Q: The target is the sulfurtransferase TusC from Hahella: MSAKRLLFVFSNSPFGNALGAEGLDAVLAASVFDQDVTLIFQLDGIYQLMKDGDTADIGIKDHRKGFKALEMYGVDTILVDAMDMEARGITESQLAIPAQPVDRTKITETIHQADAIFTF

The starting binder is a nanobody, numbered sequentially rather than by an antibody scheme: QVQLVESGGGLVQPGGSLRLSCAASGFIISLHRMYWVRQAPGKGPEWLSHMKPITGSKKYTDSVKGRFTISRDNAKNTLYLQMNSLKPDDTAVYYCVAKKRFTIDIFYWGQGTQVTVSS

Co-folded model of the target and the binder:
Amino acid sequence: MSAKRLLFVFSNSPFGNALGAEGLDAVLAASVFDQDVTLIFQLDGIYQLMKDGDTADIGIKDHRKGFKALEMYGVDTILVDAMDMEARGITESQLAIPAQPVDRTKITETIHQADAIFTF
Amino acid sequence: QVQLVESGGGLVQPGGSLRLSCAASGFIISLHRMYWVRQAPGKGPEWLSHMKPITGSKKYTDSVKGRFTISRDNAKNTLYLQMNSLKPDDTAVYYCVAKKRFTIDIFYWGQGTQVTVSS
């Protein structure tokens, strides 16, 4: 039996809600049960991957550190919408972990290949 | 500079065994999804098996499950494929492949090693 291909799409800003933290918990749970996990960050969800700068005042700091820790659980496929990065002036060097900028065609293909999709 | 070098291929009779090795340099294999892929003459590539990064969880395609075993030695930075009960249909060039971390579709390929199974 093949593992399920699970897609986690983060579209919401880390500010003013807990959807990023909920998504991180869901990713960790899927990884512990040996599912094949792919993450997509798009729209304002890209801010969830941003490096800590001067972050002592931001209440979301812990779950952004949590995304960096995903490497330790073997998460190895992390995509970001390249157009959404460009629109926000975000460069790859500003991200806490390396993620692959991809075009909308790749995002559509990835969505169509997924067995289940979760959005945050 | 990423490099993957396969060895251990050769000519073997049906029912025999071979152990392939893949020496990796320029990266740490336990941090990457590692694959064995074969390509028989006139056929497309067949992705036989992989090991997940970190955990080392193993997956196999049905055609080799029970006969082939993927493994790694992290201290030697080397991936292995133990091939038992070989059949003529296993004749192919065998490639060691590493996925670039955090990408969906970028792979580093070795040069391949020939395995020939015939009487």

How does it sit?

A: Binder Arg33, Lys52, Lys59 and Lys99 form salt bridges across an acidic patch of target Asp34, Asp36 and Asp76. In the binder's CDR3 loop, Phe102 and Ile104 lie along the target strand around Ile78. These structures, and every verdict on binding, come from computation rather than measurement.

Q: Each variant mutates the incumbent, the best binder so far. Take lysines in place of Pro53, which touches target Gly74 and Asp76, and Phe102, which touches target Glu71, Asp76, Ile78 and Pro98. Is affinity enhanced?

A: No, predicted affinity is greatly diminished. No reliable pose emerges. Losing both rings may cost packing, but their effects cannot be separated.

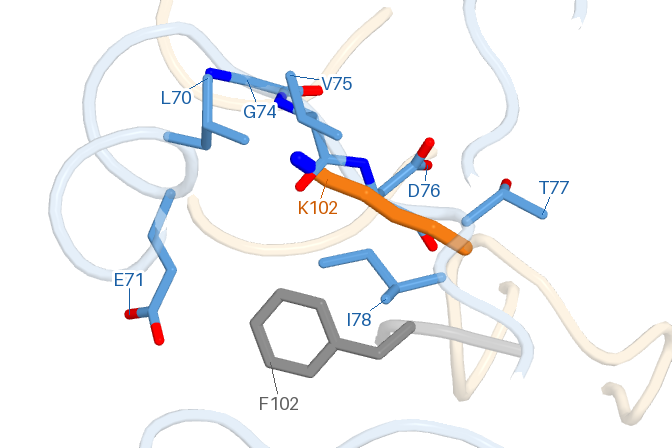
Lysine in place of Phe102, overlaid on the earlier pose near target Asp76 and Ile78, with the old side chain gray, the new orange and target residues blue. Each close-up shows one of several predicted models, with close polar atoms joined by dashes; the text goes by what most predictions agree on, which may be fewer bonds.

Q: Binder Ile104 rests against target Thr77, Leu79, Lys106 and Thr110, while binder Ile106 grazes target Gln100. True or false: arginine in place of Ile104, with lysine in place of Ile106, would favor binding.

A: False; they are predicted to disfavor it strongly. The binder cannot be placed with confidence. Added positive charge near target Lys106 plausibly trades packing for repulsion.

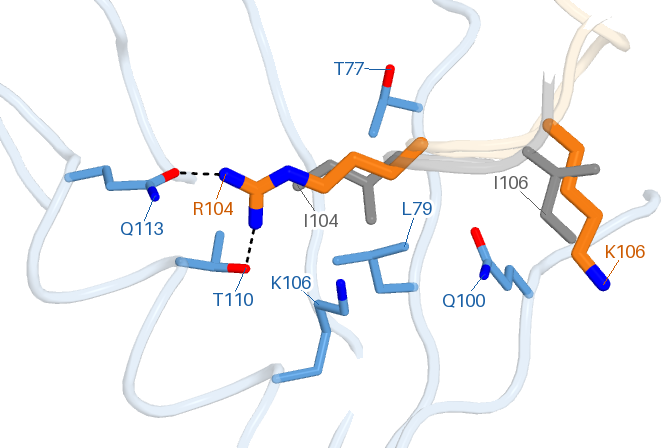
Arginine and lysine in place of Ile104 and Ile106, near target Leu79, Gln100 and Lys106.

Q: Binder Lys99 bonds to target Asp76 and Thr77, and Phe102 pairs with the target backbone. True or false: histidine in place of Lys99, with lysine in place of Phe102, would outperform the incumbent.

A: False, it is expected to underperform badly. Its contacts are uncertain, but mostly neutral histidine would likely forfeit a salt bridge, and lysine the aromatic packing.

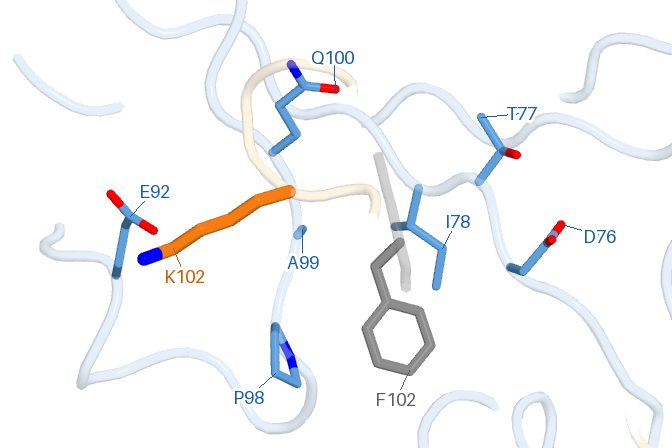
Lysine in place of Phe102, overlaid on the earlier pose near target Ile78 and Pro98.

Q: Binder Arg33 bridges target Asp36 and Asp76, and Ser57 hydrogen-bonds to target Asp34. How does histidine in place of Arg33, with aspartate in place of Ser57, change affinity?

A: It probably lowers it sharply, by prediction. There is no dependable pose, though both mutations make the binder less positive against an acidic surface.

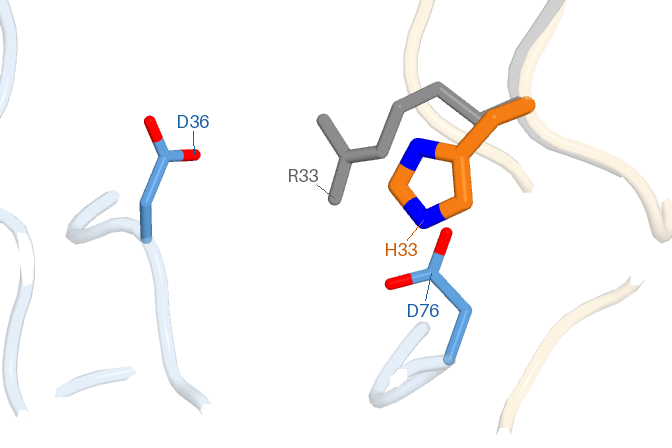
Histidine in place of Arg33, overlaid on the earlier pose near target Asp36 and Asp76.

Q: Binder Lys52 bonds to target Asp34, Gln35 and Asp36, and Ile54 lies on target Gly74. Would arginines in place of both help or hurt?

A: Hurt, in the model. Arg52 keeps those bonds and Arg54 reaches the backbone of target Met72, but Phe102 loses packing on target Asp76, and Ile104 on target Thr110. The larger side chains may shift CDR3.

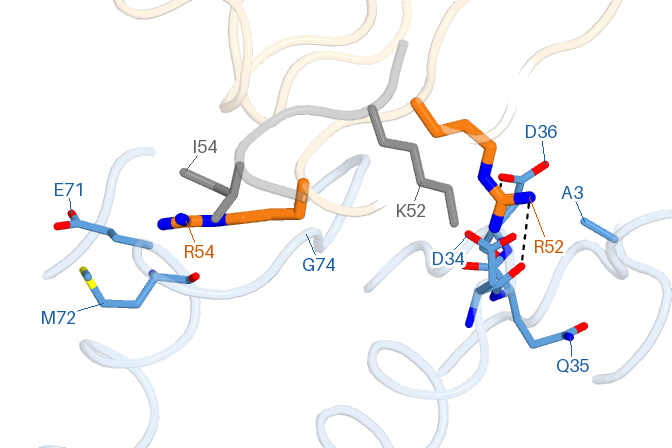
Arginines in place of Lys52 and Ile54, near target Asp34, Asp36 and Met72.

Q: Binder Thr55 has no lasting contact, and Arg101 just brushes target Glu71 and Asp76. Explain what arginine in place of Thr55, with leucine in place of Arg101, does.

A: It enhances predicted binding, and this variant becomes the incumbent. Leu101 packs against target Glu71 and Asp76, and Arg55 skims target Ser31 and Val32, though Lys52 loses its bond to target Gln35. Leucine may fit the acidic residues' carbon atoms better, but either mutation could be responsible.

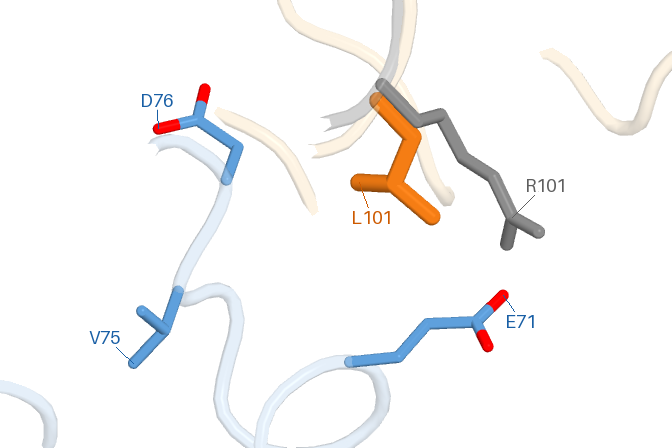
Leucine in place of Arg101, near target Glu71 and Asp76.

Q: Binder Ile54 now touches target Met72 and Gly74, and Ile104 touches target Thr77, Leu79 and Lys106. Does leucine in place of each enhance affinity?

A: No, computed affinity is much diminished. Leu54 meets target Tyr73 and Gly74, and Phe102 gains target Leu70, but Leu104 loses target Leu79 and Lys106. Branching seems to matter even when hydrophobicity is preserved.

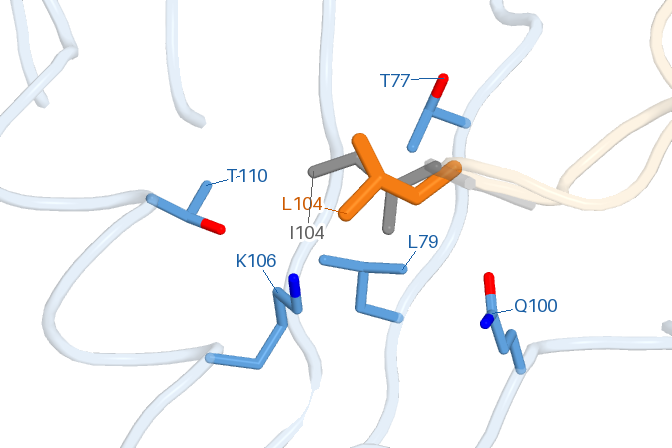
Leucine in place of Ile104, near target Thr77, Leu79 and Lys106.

Q: True or false: asparagine in place of Arg33, the partner of target Asp36 and Asp76, with histidine in place of Ile54, against target Met72 and Gly74, would favor binding.

A: False; the prediction is heavily unfavorable. No convincing arrangement appears, perhaps because neutral asparagine cannot replace arginine's salt bridges.

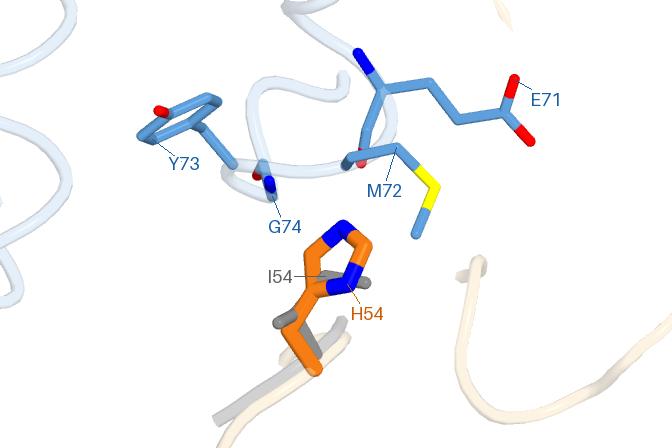
Histidine in place of Ile54, overlaid on the earlier pose near target Met72 and Gly74.

Q: Binder Pro53 and Ile54 together cover target Met72, Gly74 and Asp76. True or false: leucine in place of Pro53, with phenylalanine in place of Ile54, would outperform the incumbent.

A: False, it is predicted to underperform. Leu53 keeps proline's partners, Phe54 meets target Glu71 and Met72, and Thr103 gains a backbone bond to target Asp76. The contacts offer no clear explanation, though proline's rigidity may matter.

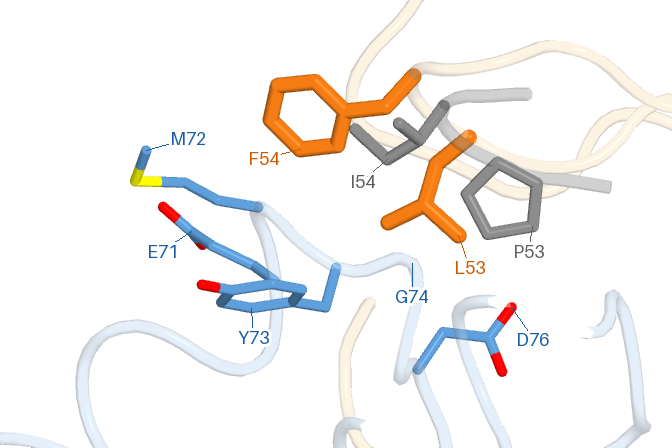
Leucine and phenylalanine in place of Pro53 and Ile54, near target Met72, Gly74 and Asp76.

Q: Binder Pro53 sits on target Gly74 and Asp76, and Leu101 on target Glu71 and Asp76. How does valine in place of Pro53, with arginine in place of Leu101, change affinity?

A: It probably lowers it, as modelled. Val53 keeps the same partners, while Arg101 and Arg55 bond to the target backbone at Glu71 and Val32, respectively. Losing proline's stiffness or leucine's packing on Asp76 may outweigh those bonds.

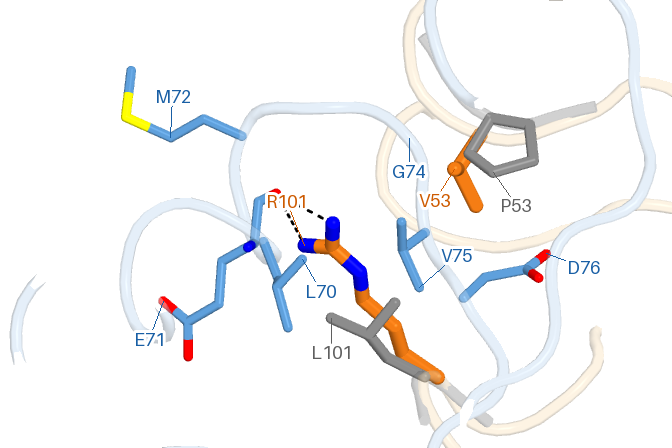
Valine and arginine in place of Pro53 and Leu101, near target Glu71, Gly74 and Asp76.

Q: Binder Ser57 hydrogen-bonds to target Asp34, and Lys59 now only grazes target Ser2 and Ala3. Would asparagine in place of Ser57, with histidine in place of Lys59, help or hurt?

A: Help, by prediction, so both carry forward. Asn57 rests against target Asp34, and His59 has no consistent partner. Arg55 settles onto target Val32, and Phe102 onto target Val75 and Ile97, while Lys52 loses its bond to the backbone of target Asp34. The benefit may be indirect.

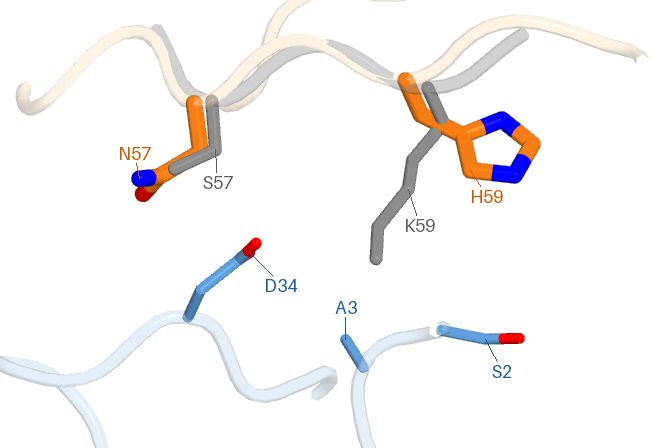
Asparagine and histidine in place of Ser57 and Lys59, near target Ser2, Ala3 and Asp34.

Q: Binder Arg55 touches target Val32 and bonds to its backbone, and Leu101 covers target Glu71 and Asp76. Explain what tyrosine in place of Arg55, with phenylalanine in place of Leu101, does.

A: It impairs modelled binding. Both rings retain the packing partners, but the hydrogen bond to Val32 disappears, which may contribute.

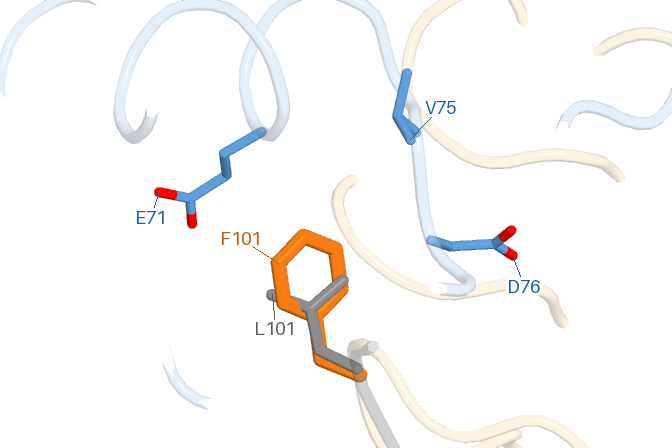
Phenylalanine in place of Leu101, near target Glu71 and Asp76.

Q: Binder Asp105 bonds to target Gln100 and Lys106, and binder Ile106 hardly reaches that glutamine. Does asparagine in place of Asp105, with tyrosine in place of Ile106, enhance affinity?

A: No, expected affinity falls steeply. The pose is unresolved. Removing the charge that pairs with target Lys106 is a plausible cause, as is tyrosine's bulk.

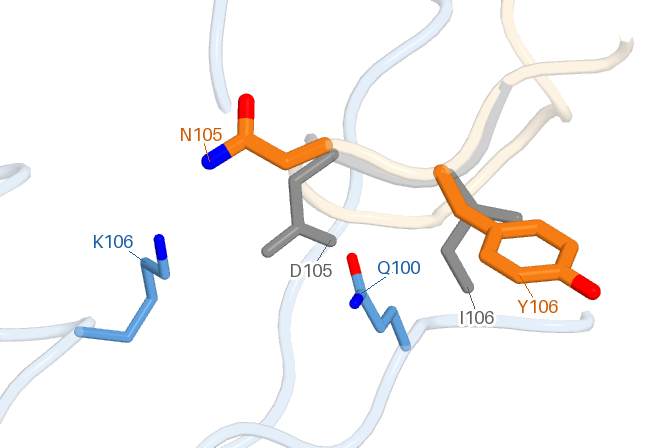
Asparagine and tyrosine in place of Asp105 and Ile106, overlaid on the earlier pose near target Gln100 and Lys106.

Q: Binder Ile28 and Ser30 make no stable target contact. True or false: threonine in place of Ile28, with leucine in place of Ser30, would favor binding.

A: True, as computed, and this becomes the incumbent. Neither new residue engages the target steadily, and Phe102 loses target Val75, so the contacts do not explain the gain.

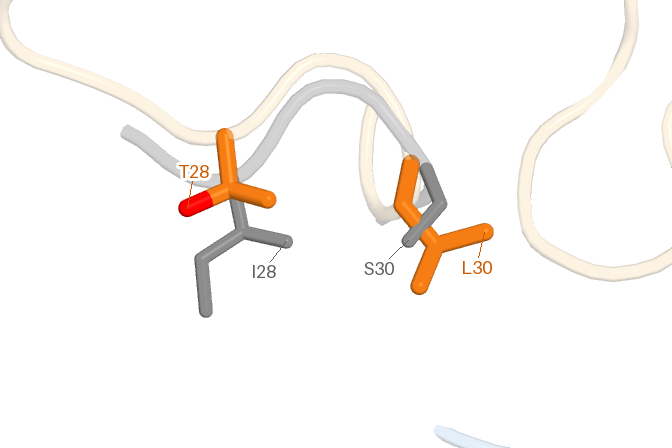
Threonine and leucine in place of Ile28 and Ser30, with no target residue near enough to draw.

Q: Binder Leu31 touches target Glu71, and Leu101 touches target Glu71 and Asp76. True or false: histidine in place of Leu31, with tyrosine in place of Leu101, would outperform the incumbent.

A: False, it is expected to underperform. His31 hydrogen-bonds to target Glu71, and Tyr101 to the target backbone at Glu71 and Val75. These bonds may not repay the cost of stripping water from polar groups.

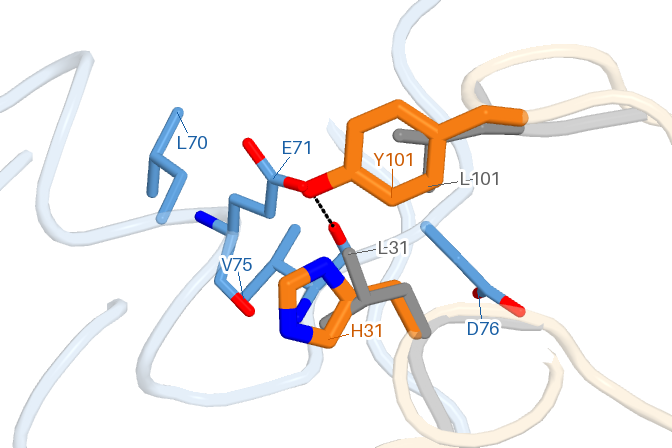
Histidine and tyrosine in place of Leu31 and Leu101, near target Glu71, Val75 and Asp76.

Q: Binder Arg33 still pairs with target Asp36 and Asp76, and Phe102 lies against target Asp76, Ile78 and Pro98. How does tyrosine in place of Arg33, with leucine in place of Phe102, change affinity?

A: It probably lowers predicted affinity a great deal. No trustworthy pose results; lost salt bridges, reduced packing or both could be responsible.

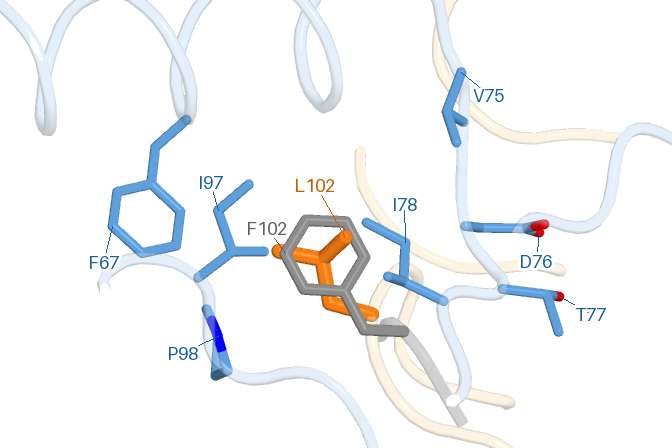
Leucine in place of Phe102, overlaid on the earlier pose near target Asp76, Ile78 and Pro98.

Q: Which design is best overall?

A: The one carrying Thr28, Leu30, Arg55, Asn57, His59 and Leu101, which has a confidently modelled interface and is predicted to bind far better than the start: QVQLVESGGGLVQPGGSLRLSCAASGFTILLHRMYWVRQAPGKGPEWLSHMKPIRGNKHYTDSVKGRFTISRDNAKNTLYLQMNSLKPDDTAVYYCVAKKLFTIDIFYWGQGTQVTVSS

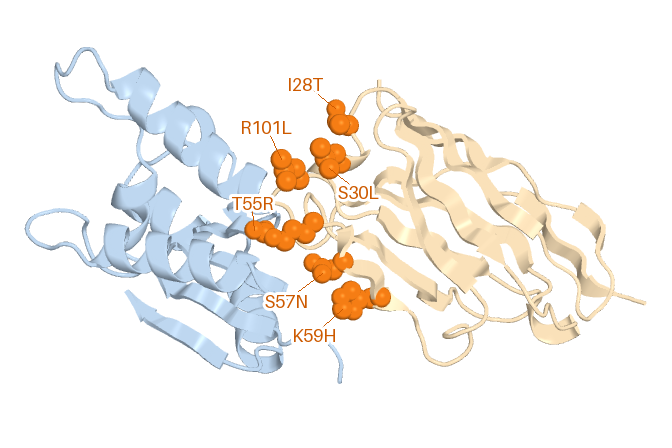
The final complex, with the target pale blue, the binder pale orange and side chains that differ from the start as orange spheres.

Q: What does this target want from a binder?

A: The predictions favor positive binder side chains at Arg33, Lys52 and Lys99, facing target Asp34, Asp36 and Asp76, and negative Asp105 facing target Lys106. Along the target strand they favor aromatic Phe102, whose backbone pairs with target Asp76 and Ile78, and beta-branched Ile104. Nonpolar Leu31, Pro53, Ile54 and Leu101 cover the target stretch from Glu71 to Asp76. Arg55 rests on target Val32, while polar Asn57 and His59 both meet target Asp34 in the final model.

Mutations came in pairs, so individual preferences remain inferences. The predictions argue against removing the charges at binder positions 33, 99 and 105, putting charge at 102 or 104, replacing Pro53 or Ile54, or placing an aromatic ring at 101. They tend to favor preserving matched charges and snug packing over adding hydrogen bonds.